Q: A loop tryptophan stands out in this site on L-rhamnose mutarotase from Mediophyceae, and the binder is a nanobody.

Target: MPRRFFLKATLRPEKEQAYIDEHDNIYPEVSKGLRSAGVINLHIWKEALQLFMLIEMEDDKDLSVFGEGSDYRKSSPRVVEWEDKMATEFHSGWTQIEEIHSSDNWK

Starting nanobody: EVQLVESGGGLVQTGGSLRLSCTASGSISSFSVMGWYRQVPGTQYELVAGINSGGKTYYEDSVKGRFTISRDNAKNTLYLQMNSLKPEDTGMYYCAGYDSRRMEESWGQGTQVTVSS

Here is the predicted structure of the unmutated complex.
Amino acid sequence: MPRRFFLKATLRPEKEQAYIDEHDNIYPEVSKGLRSAGVINLHIWKEALQLFMLIEMEDDKDLSVFGEGSDYRKSSPRVVEWEDKMATEFHSGWTQIEEIHSSDNWK
Amino acid sequence: EVQLVESGGGLVQTGGSLRLSCTASGSISSFSVMGWYRQVPGTQYELVAGINSGGKTYYEDSVKGRFTISRDNAKNTLYLQMNSLKPEDTGMYYCAGYDSRRMEESWGQGTQVTVSS
């Protein structure tokens, strides 16, 4: 069963359009690295300065595959550059939100 | 939880220098990236400078050449050397760090920098 994770972050002031523009031009090394780390689907929503991200991952993977020292971050210096830029210039760190219900559990 | 405490702020004349320190209650090596942010009262905060675990630095354009960020992992301390200070540099300066393994962001309480003309 694929795993899913839901996260939130806060955009820094006046960074809304720049954030969207960066993702429209996502570094190929980042998208390739995310796929190789086990990302099946990744979606980001924005309401004002609030960001919400839904990640669907391969069954045996979790969010630790993206952290400091991971194969993802080691895959390219461009990945480190991207992650640094996101965490400093663009938004607060991602925080996981608890899933309290899923229709997957319906019998 | 890593706690961050800033110090070294104060009043200084235009052209002067200050060195800010940010001391952590635990190891700063756990942060994938750390940074200094500033806020002028009535405005939004902005990134001033950042440094990652590998030592790569990032600077806002208005401070390039005047400010230097550095870290000392042995002392668990982040520094901001501020030279050639201008009235526009006045604000509350915050230290922050992001631990990408724990997905946790830590912030200090801030230290005031005031640059008089």
């Amino acid at each position: 069963m694929p795993r899913r994770f839901f996260l939130k972050a806060t955009l820094r002031p006046e960074k809304e359009q720049a954030y969207i523009d960066e993702h429209d031009n996502i570094y190929p090394e980042v998208s390739k690295g995310l796929r190789s780390a086990g990302v099946i689907n990744l979606h980001i929503w924005k309401e004002a300065l609030q960001l919400f991200m839904l990640i669907e991952m391969e069954d045996d993977k979790d969010l630790s595959v993206f952290g400091e020292g991971s194969d993802y971050r080691k895959s390219s210096p461009r990945v480190v550059e991207w992650e640094d830029k996101m965490a400093t210039e663009f938004h607060s760190g991602w925080t996981q939100i608890e899933e309290i219900h899923s229709s997957d559990n319906w019998k | 939880e890593v706690q961050l405490v800033e110090s070294g702020g104060g009043l200084v004349q235009t052209g002067g220098s200050l060195r800010l320190s940010c001391t952590a209650s635990g190891s700063i090596s756990s942060f994938s990236v750390m940074g200094w942010y500033r806020q002028v009262p009535g405005t939004q905060y902005e990134l001033v400078a950042g440094i990652n675990s590998g030592g790569k630095t990032y600077y806002e354009d208005s401070v390039k050449g005047r400010f230097t960020i550095s870290r000392d992992n042995a002392k668990n301390t982040l520094y901001l050397q501020m030279n050639s200070l201008k009235p526009e540099d006045t604000g509350m300066y915050y230290c922050a760090g992001y631990d990408s393994r724990r997905m946790e962001e830590s912030w200090g309480q801030g230290t005031q920098v005031t640059v008089s003309s």

How do they meet?

A: The nanobody's CDR3 lies against that tryptophan, target Trp94, and reaches target Leu63 and Glu68. CDR2 hydrogen-bonds to target Asp84, while the framework meets target Arg12, Pro13 and Thr88. Numbering is sequential along each chain, not by an antibody scheme. All structures and binding effects here are computed, not measured.

Q: What does arginine 101 to alanine do, in the binder's CDR3?

A: Predicted binding is improved, and this becomes the incumbent. Arginine lay against target Gly67 and Glu68 and hydrogen-bonded to the Glu68 backbone; alanine only grazes that stretch. Binder Ser53, Tyr58 and Tyr98 gain packing on target Glu68, Thr88 and Trp94 respectively, while binder Val33 and Tyr37 lose contacts. A small residue may let the loops settle differently.

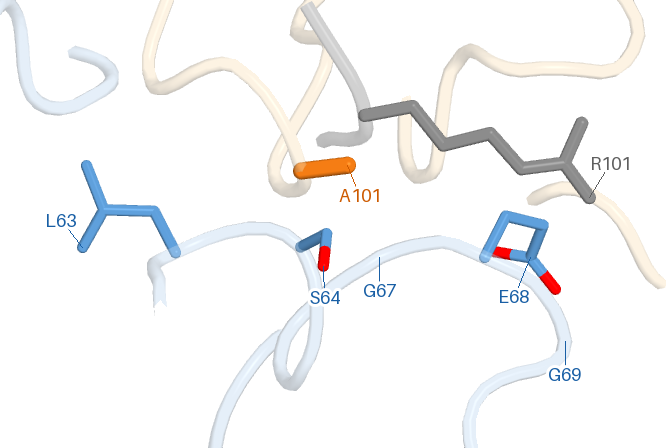
Arginine 101 (gray) to alanine (orange), with target residues including Leu63, Ser64, Gly67 and Glu68 in blue. Throughout, dashed lines are the polar contacts of just the one model drawn; the text counts only contacts that most of the models share.

Q: And tyrosine 98 to phenylalanine, also in CDR3?

A: Predicted affinity decreases sharply, so tyrosine stays. Both rings rest against target Gly93 and Trp94. Only the hydroxyl is removed, and the contacts do not explain why that costs so much.

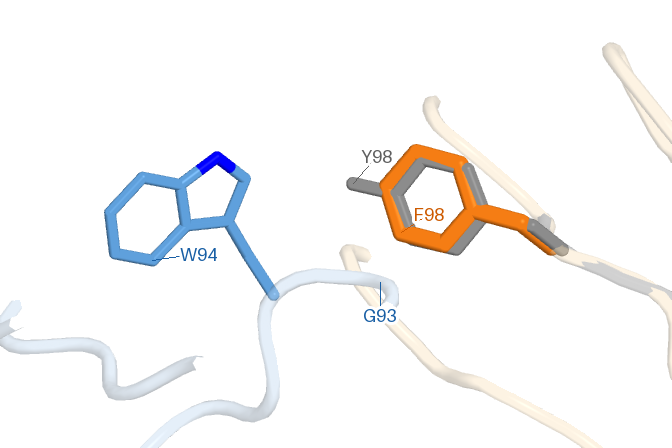
Tyrosine 98 to phenylalanine, beside target Gly93 and Trp94.

Q: What about tyrosine 58 to alanine, in CDR2?

A: The calculation strongly disfavors it. Tyrosine hydrogen-bonds to target Asp84 and packs against Asp84 and Thr88, on a helix. A methyl group probably cannot fill either role, though the variant cannot be placed reliably enough to show its contacts.

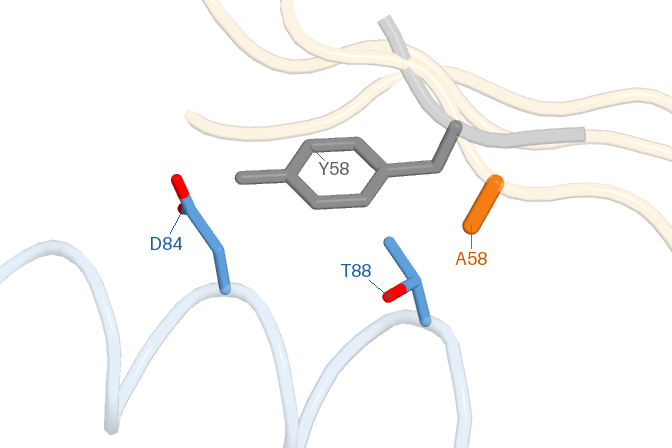
Tyrosine 58 to alanine, with target Asp84 and Thr88.

Q: How does phenylalanine 31 to arginine fare, in CDR1?

A: It is a poorer predicted binder than the incumbent. Either side chain only brushes target Glu68, so the positive charge finds no salt bridge. A few contacts shift elsewhere, without clearly accounting for the loss.

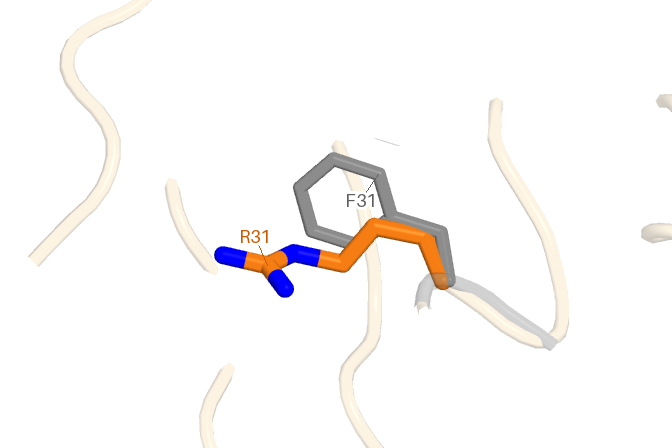
Phenylalanine 31 to arginine, with no target residue near enough to draw.

Q: And glutamate 105 to threonine, in CDR3?

A: The modelled interaction gets stronger, and Thr105 joins Ala101 in the incumbent. Glutamate packed against target Gly93 and hydrogen-bonded to its backbone. Threonine bonds to the backbones of both Gly93 and Trp94, and its main chain pairs with that of Trp94. Binder Met103 also gains packing on target Met53 and Ile55. A shorter, uncharged residue may fit this loop more comfortably.

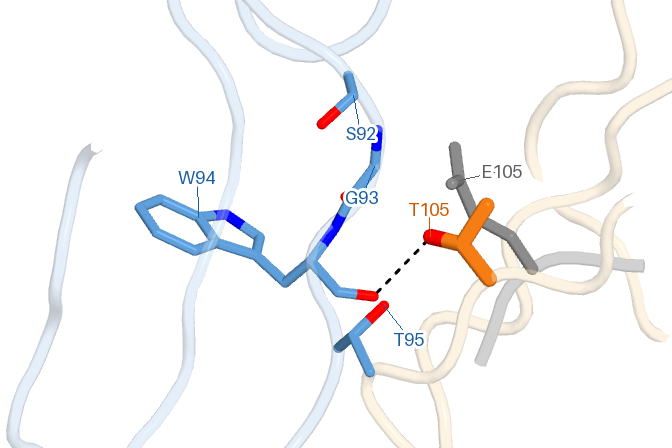
Glutamate 105 to threonine, along target Ser92, Gly93, Trp94 and Thr95.

Q: What comes of arginine 102 to threonine, in the same binder loop?

A: Predicted binding is essentially unchanged, and the incumbent keeps arginine. Both residues hydrogen-bond to target Gln96 through their backbone, which probably makes the side chain secondary.

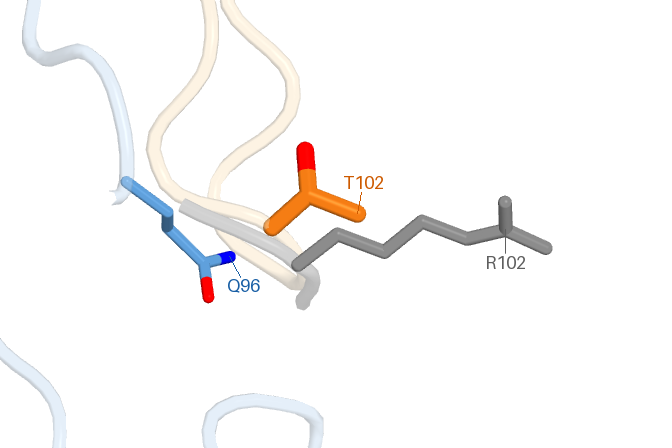
Arginine 102 to threonine, next to target Gln96.

Q: And next door, methionine 103 to phenylalanine?

A: Predicted binding is greatly reduced. Methionine nestles among target Leu7, Met53, Ile55, Leu63 and Phe66, with a main-chain hydrogen bond to Gln96. Phenylalanine picks up Trp94 but loses Met53, Ile55 and that bond. Binder Ser32 and Ala101 also lose their hold on target Glu68 and Ser64. This hydrophobic patch seems to suit a flexible chain better than a rigid ring.

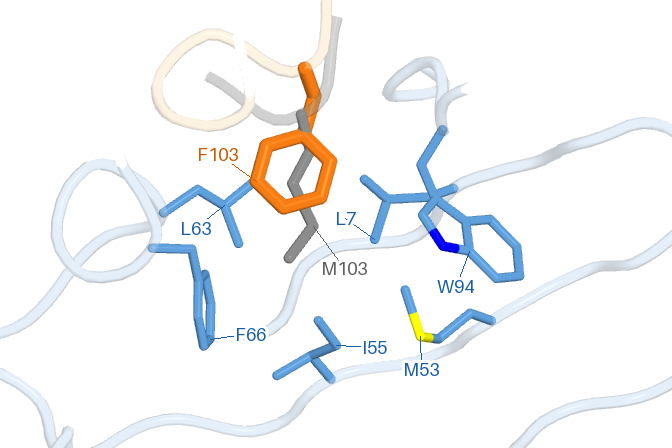
Methionine 103 to phenylalanine, among target Leu7, Met53, Ile55, Leu63, Phe66 and Trp94.

Q: What if the step is serine 30 to lysine, in CDR1?

A: Predicted affinity stays about level, and serine is retained. Both residues make only glancing contact with target Glu68, apparently too little for the opposite charges to help.

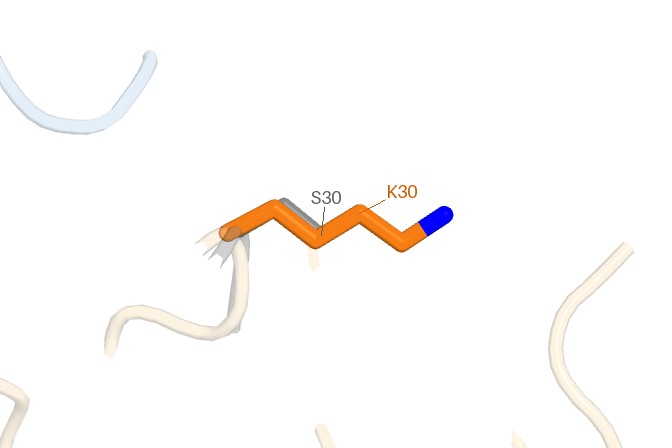
Serine 30 to lysine, with no target residue within drawing range.

Q: And phenylalanine 31 to tyrosine?

A: This substitution is disfavored by the calculation. Both rings scarcely reach target Glu68, so the contacts leave the cost of the hydroxyl unexplained.

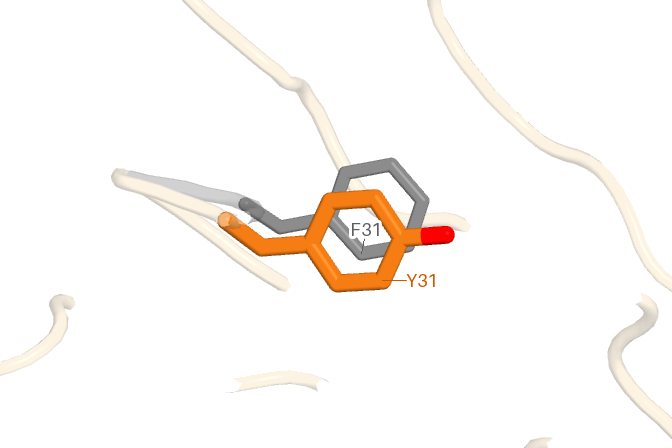
Phenylalanine 31 to tyrosine, with no target residue close enough to show.

Q: Back in CDR3, what does glutamate 104 to aspartate do?

A: The modelled interaction is about as strong as before, and the incumbent stands. Glutamate leans on target Gln96, whereas the shorter aspartate just skims Trp94, Thr95 and Gln96. That packing appears to contribute little.

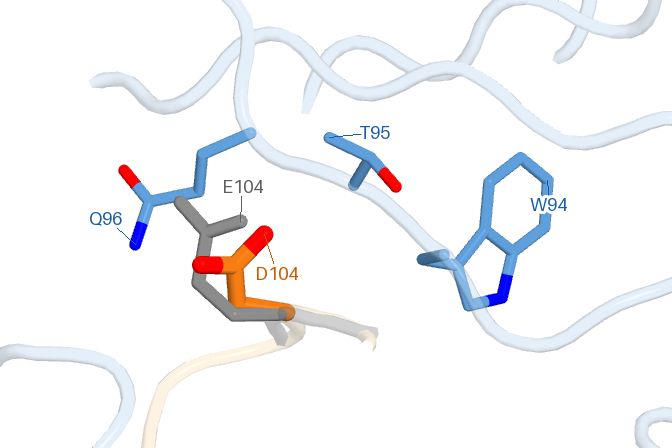
Glutamate 104 to aspartate, near target Trp94, Thr95 and Gln96.

Q: How about threonine 105 to leucine?

A: Predicted binding is roughly unchanged, so threonine remains. Leucine trades the hydrogen bonds to target Gly93 and Trp94 for packing on Ser92. Binder Tyr37 gains a hydrogen bond to that serine, while binder Met103 loses target Met53 and Ile55. The new contacts may compensate, or the earlier gain may owe more to removing glutamate than to threonine's bonds.

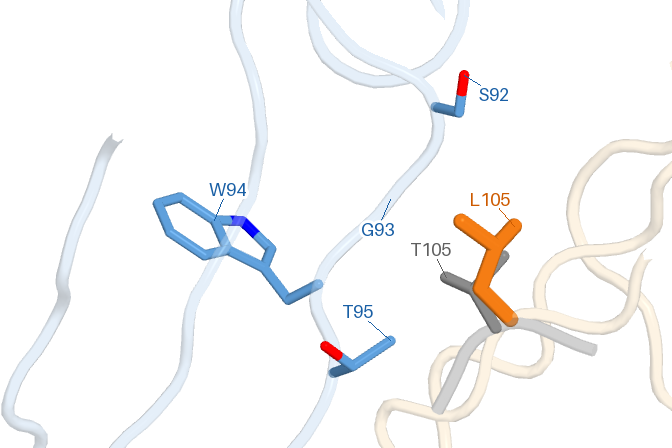
Threonine 105 to leucine, along target Ser92, Gly93, Trp94 and Thr95.

Q: And alanine 101 to isoleucine?

A: That gives a far poorer predicted binder. Isoleucine presses on target Ser64 and Gly67, but alanine's main-chain hydrogen bond with Ser64 disappears. Binder Ser100 loses its bond to the target Phe66 backbone, and binder Met103 loses target Met53. The branched bulk plausibly pushes CDR3 out of position.

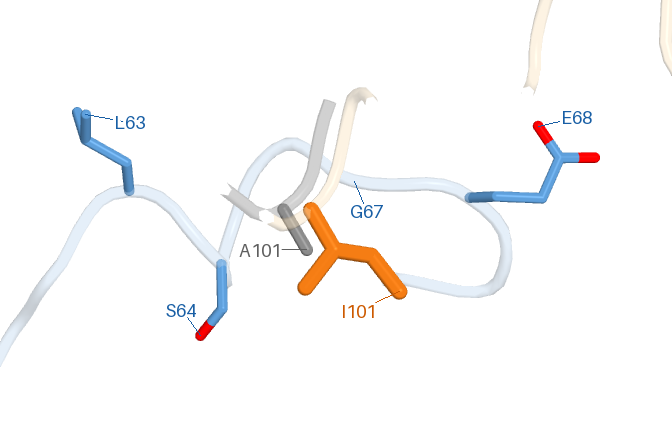
Alanine 101 to isoleucine, by target Leu63, Ser64, Gly67 and Glu68.

Q: What happens with glutamate 104 to tyrosine?

A: Predicted affinity decreases. Packing on target Gln96 gives way to a main-chain hydrogen bond with Trp94, and binder Met103 slips off target Met53. Since aspartate also gives up the Gln96 packing and is tolerated, the ring's size or the lost charge is the likelier cause.

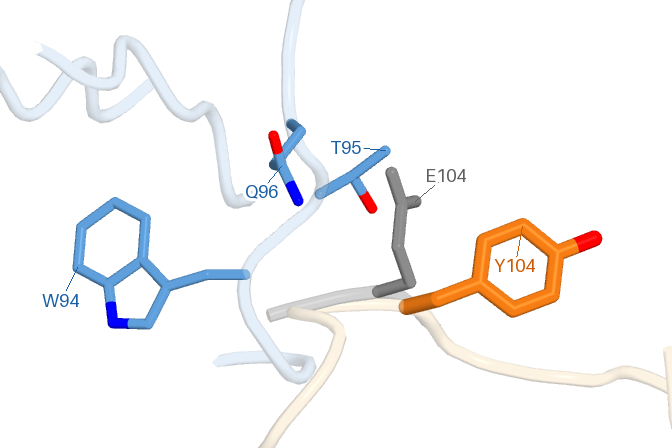
Glutamate 104 to tyrosine, near target Trp94, Thr95 and Gln96.

Q: And tyrosine 98 to asparagine?

A: The modelled interaction gets weaker. The ring's packing on target Gly93 and Trp94 is replaced by faint contact with Ala87 and Gly93. Binder Ser100 and Met103 lose contacts too, suggesting that the ring helps brace CDR3.

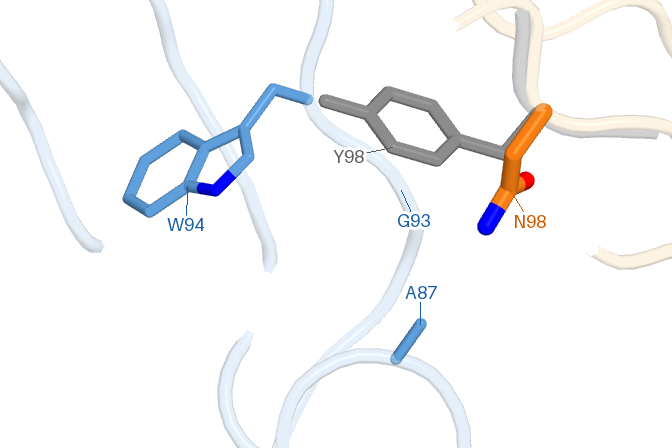
Tyrosine 98 to asparagine, with target Ala87, Gly93 and Trp94.

Q: What does serine 100 to leucine do, in CDR3?

A: It is heavily disfavored by the calculation. Serine hydrogen-bonds to target Arg73 and the Phe66 backbone. Leucine loses both bonds and instead lies against target Phe66 and Glu83, while binder Met103 loses target Met53 and Ile55. The spot appears to call for a small polar group.

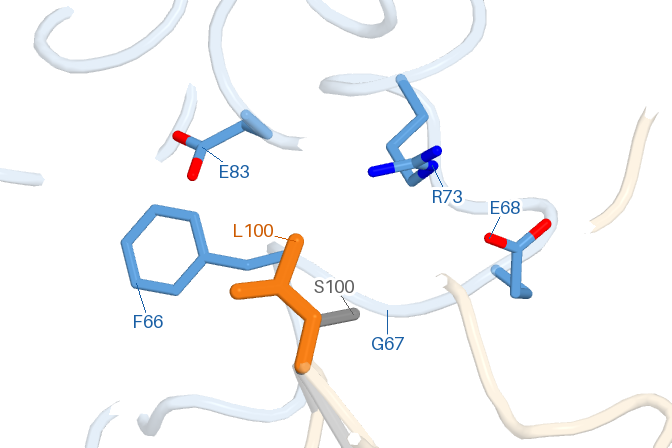
Serine 100 to leucine, among target Phe66, Gly67, Glu68, Arg73 and Glu83.

Q: And tyrosine 98 to glycine?

A: Predicted binding is reduced by a wide margin. No trustworthy arrangement of the complex emerges, so the new contacts are unknown. Glycine offers no side chain to target Gly93 and Trp94, and may also loosen the binder loop.

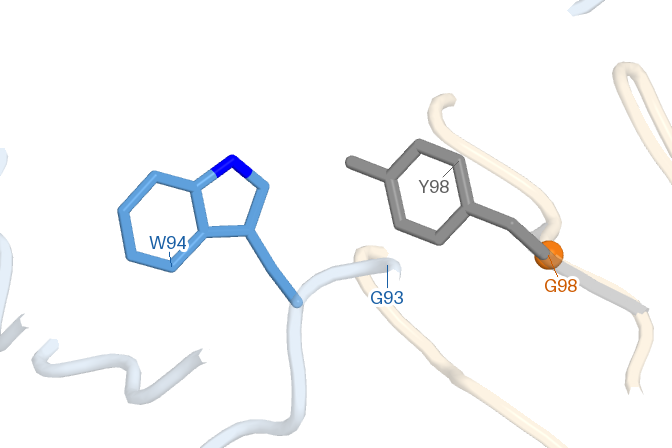
Tyrosine 98 to glycine, laid onto the incumbent's pose beside target Gly93 and Trp94.

Q: How does phenylalanine 31 to leucine compare?

A: Predicted affinity holds about steady, and phenylalanine stays. Leucine likewise hardly meets target Glu68. Given the results for arginine and tyrosine, the position may prefer a nonpolar residue for reasons internal to the nanobody.

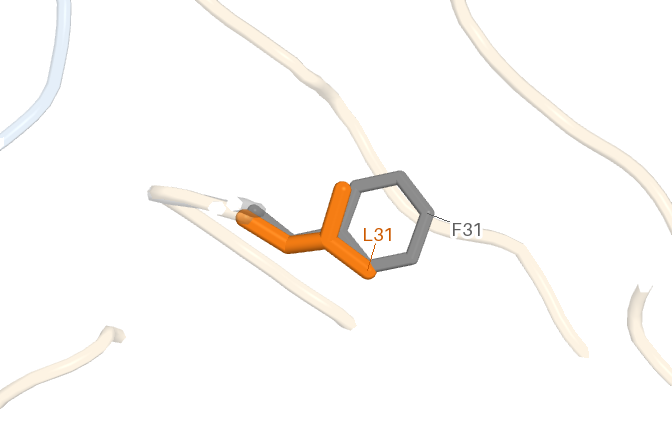
Phenylalanine 31 to leucine, with no target residue near enough to appear.

Q: Which design comes out best overall?

A: The incumbent carrying arginine 101 to alanine and glutamate 105 to threonine. It is a far better predicted binder than the start, and its interface is modelled with confidence.

Final nanobody: EVQLVESGGGLVQTGGSLRLSCTASGSISSFSVMGWYRQVPGTQYELVAGINSGGKTYYEDSVKGRFTISRDNAKNTLYLQMNSLKPEDTGMYYCAGYDSARMETSWGQGTQVTVSS

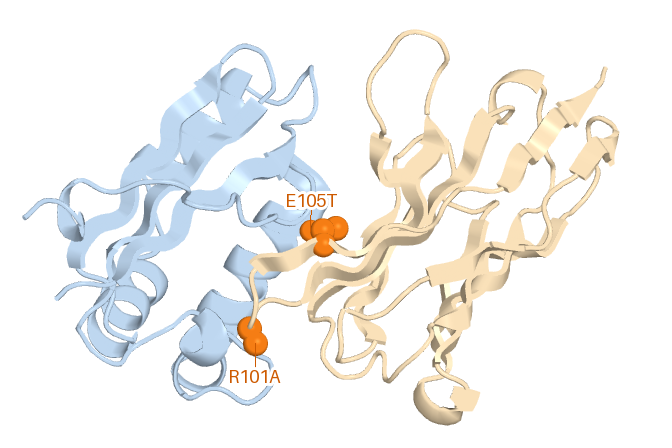
The final complex, with the target pale blue, the binder pale orange, and the substituted Ala101 and Thr105 side chains as orange spheres.

Q: So what does this target want from a binder?

A: The predictions favor a CDR3 lying close along the target's backbone. That means a small polar Ser100 for target Phe66 and Arg73, a compact Ala101 beside target Ser64, and a flexible Met103 in the hydrophobic patch around target Leu7 and Leu63. At binder position 105, uncharged threonine or leucine serves.

They also favor two binder tyrosines: Tyr58 against target Asp84 and Thr88, and Tyr98 against target Gly93 and Trp94, where even phenylalanine falls well short.

Binder positions 30 and 102 tolerate the substitutions tried, and 104 accepts either acid. The calculation argues against replacing either tyrosine, adding bulk at 100 or 101, placing an aromatic ring at 103 or 104, and making position 31 more polar.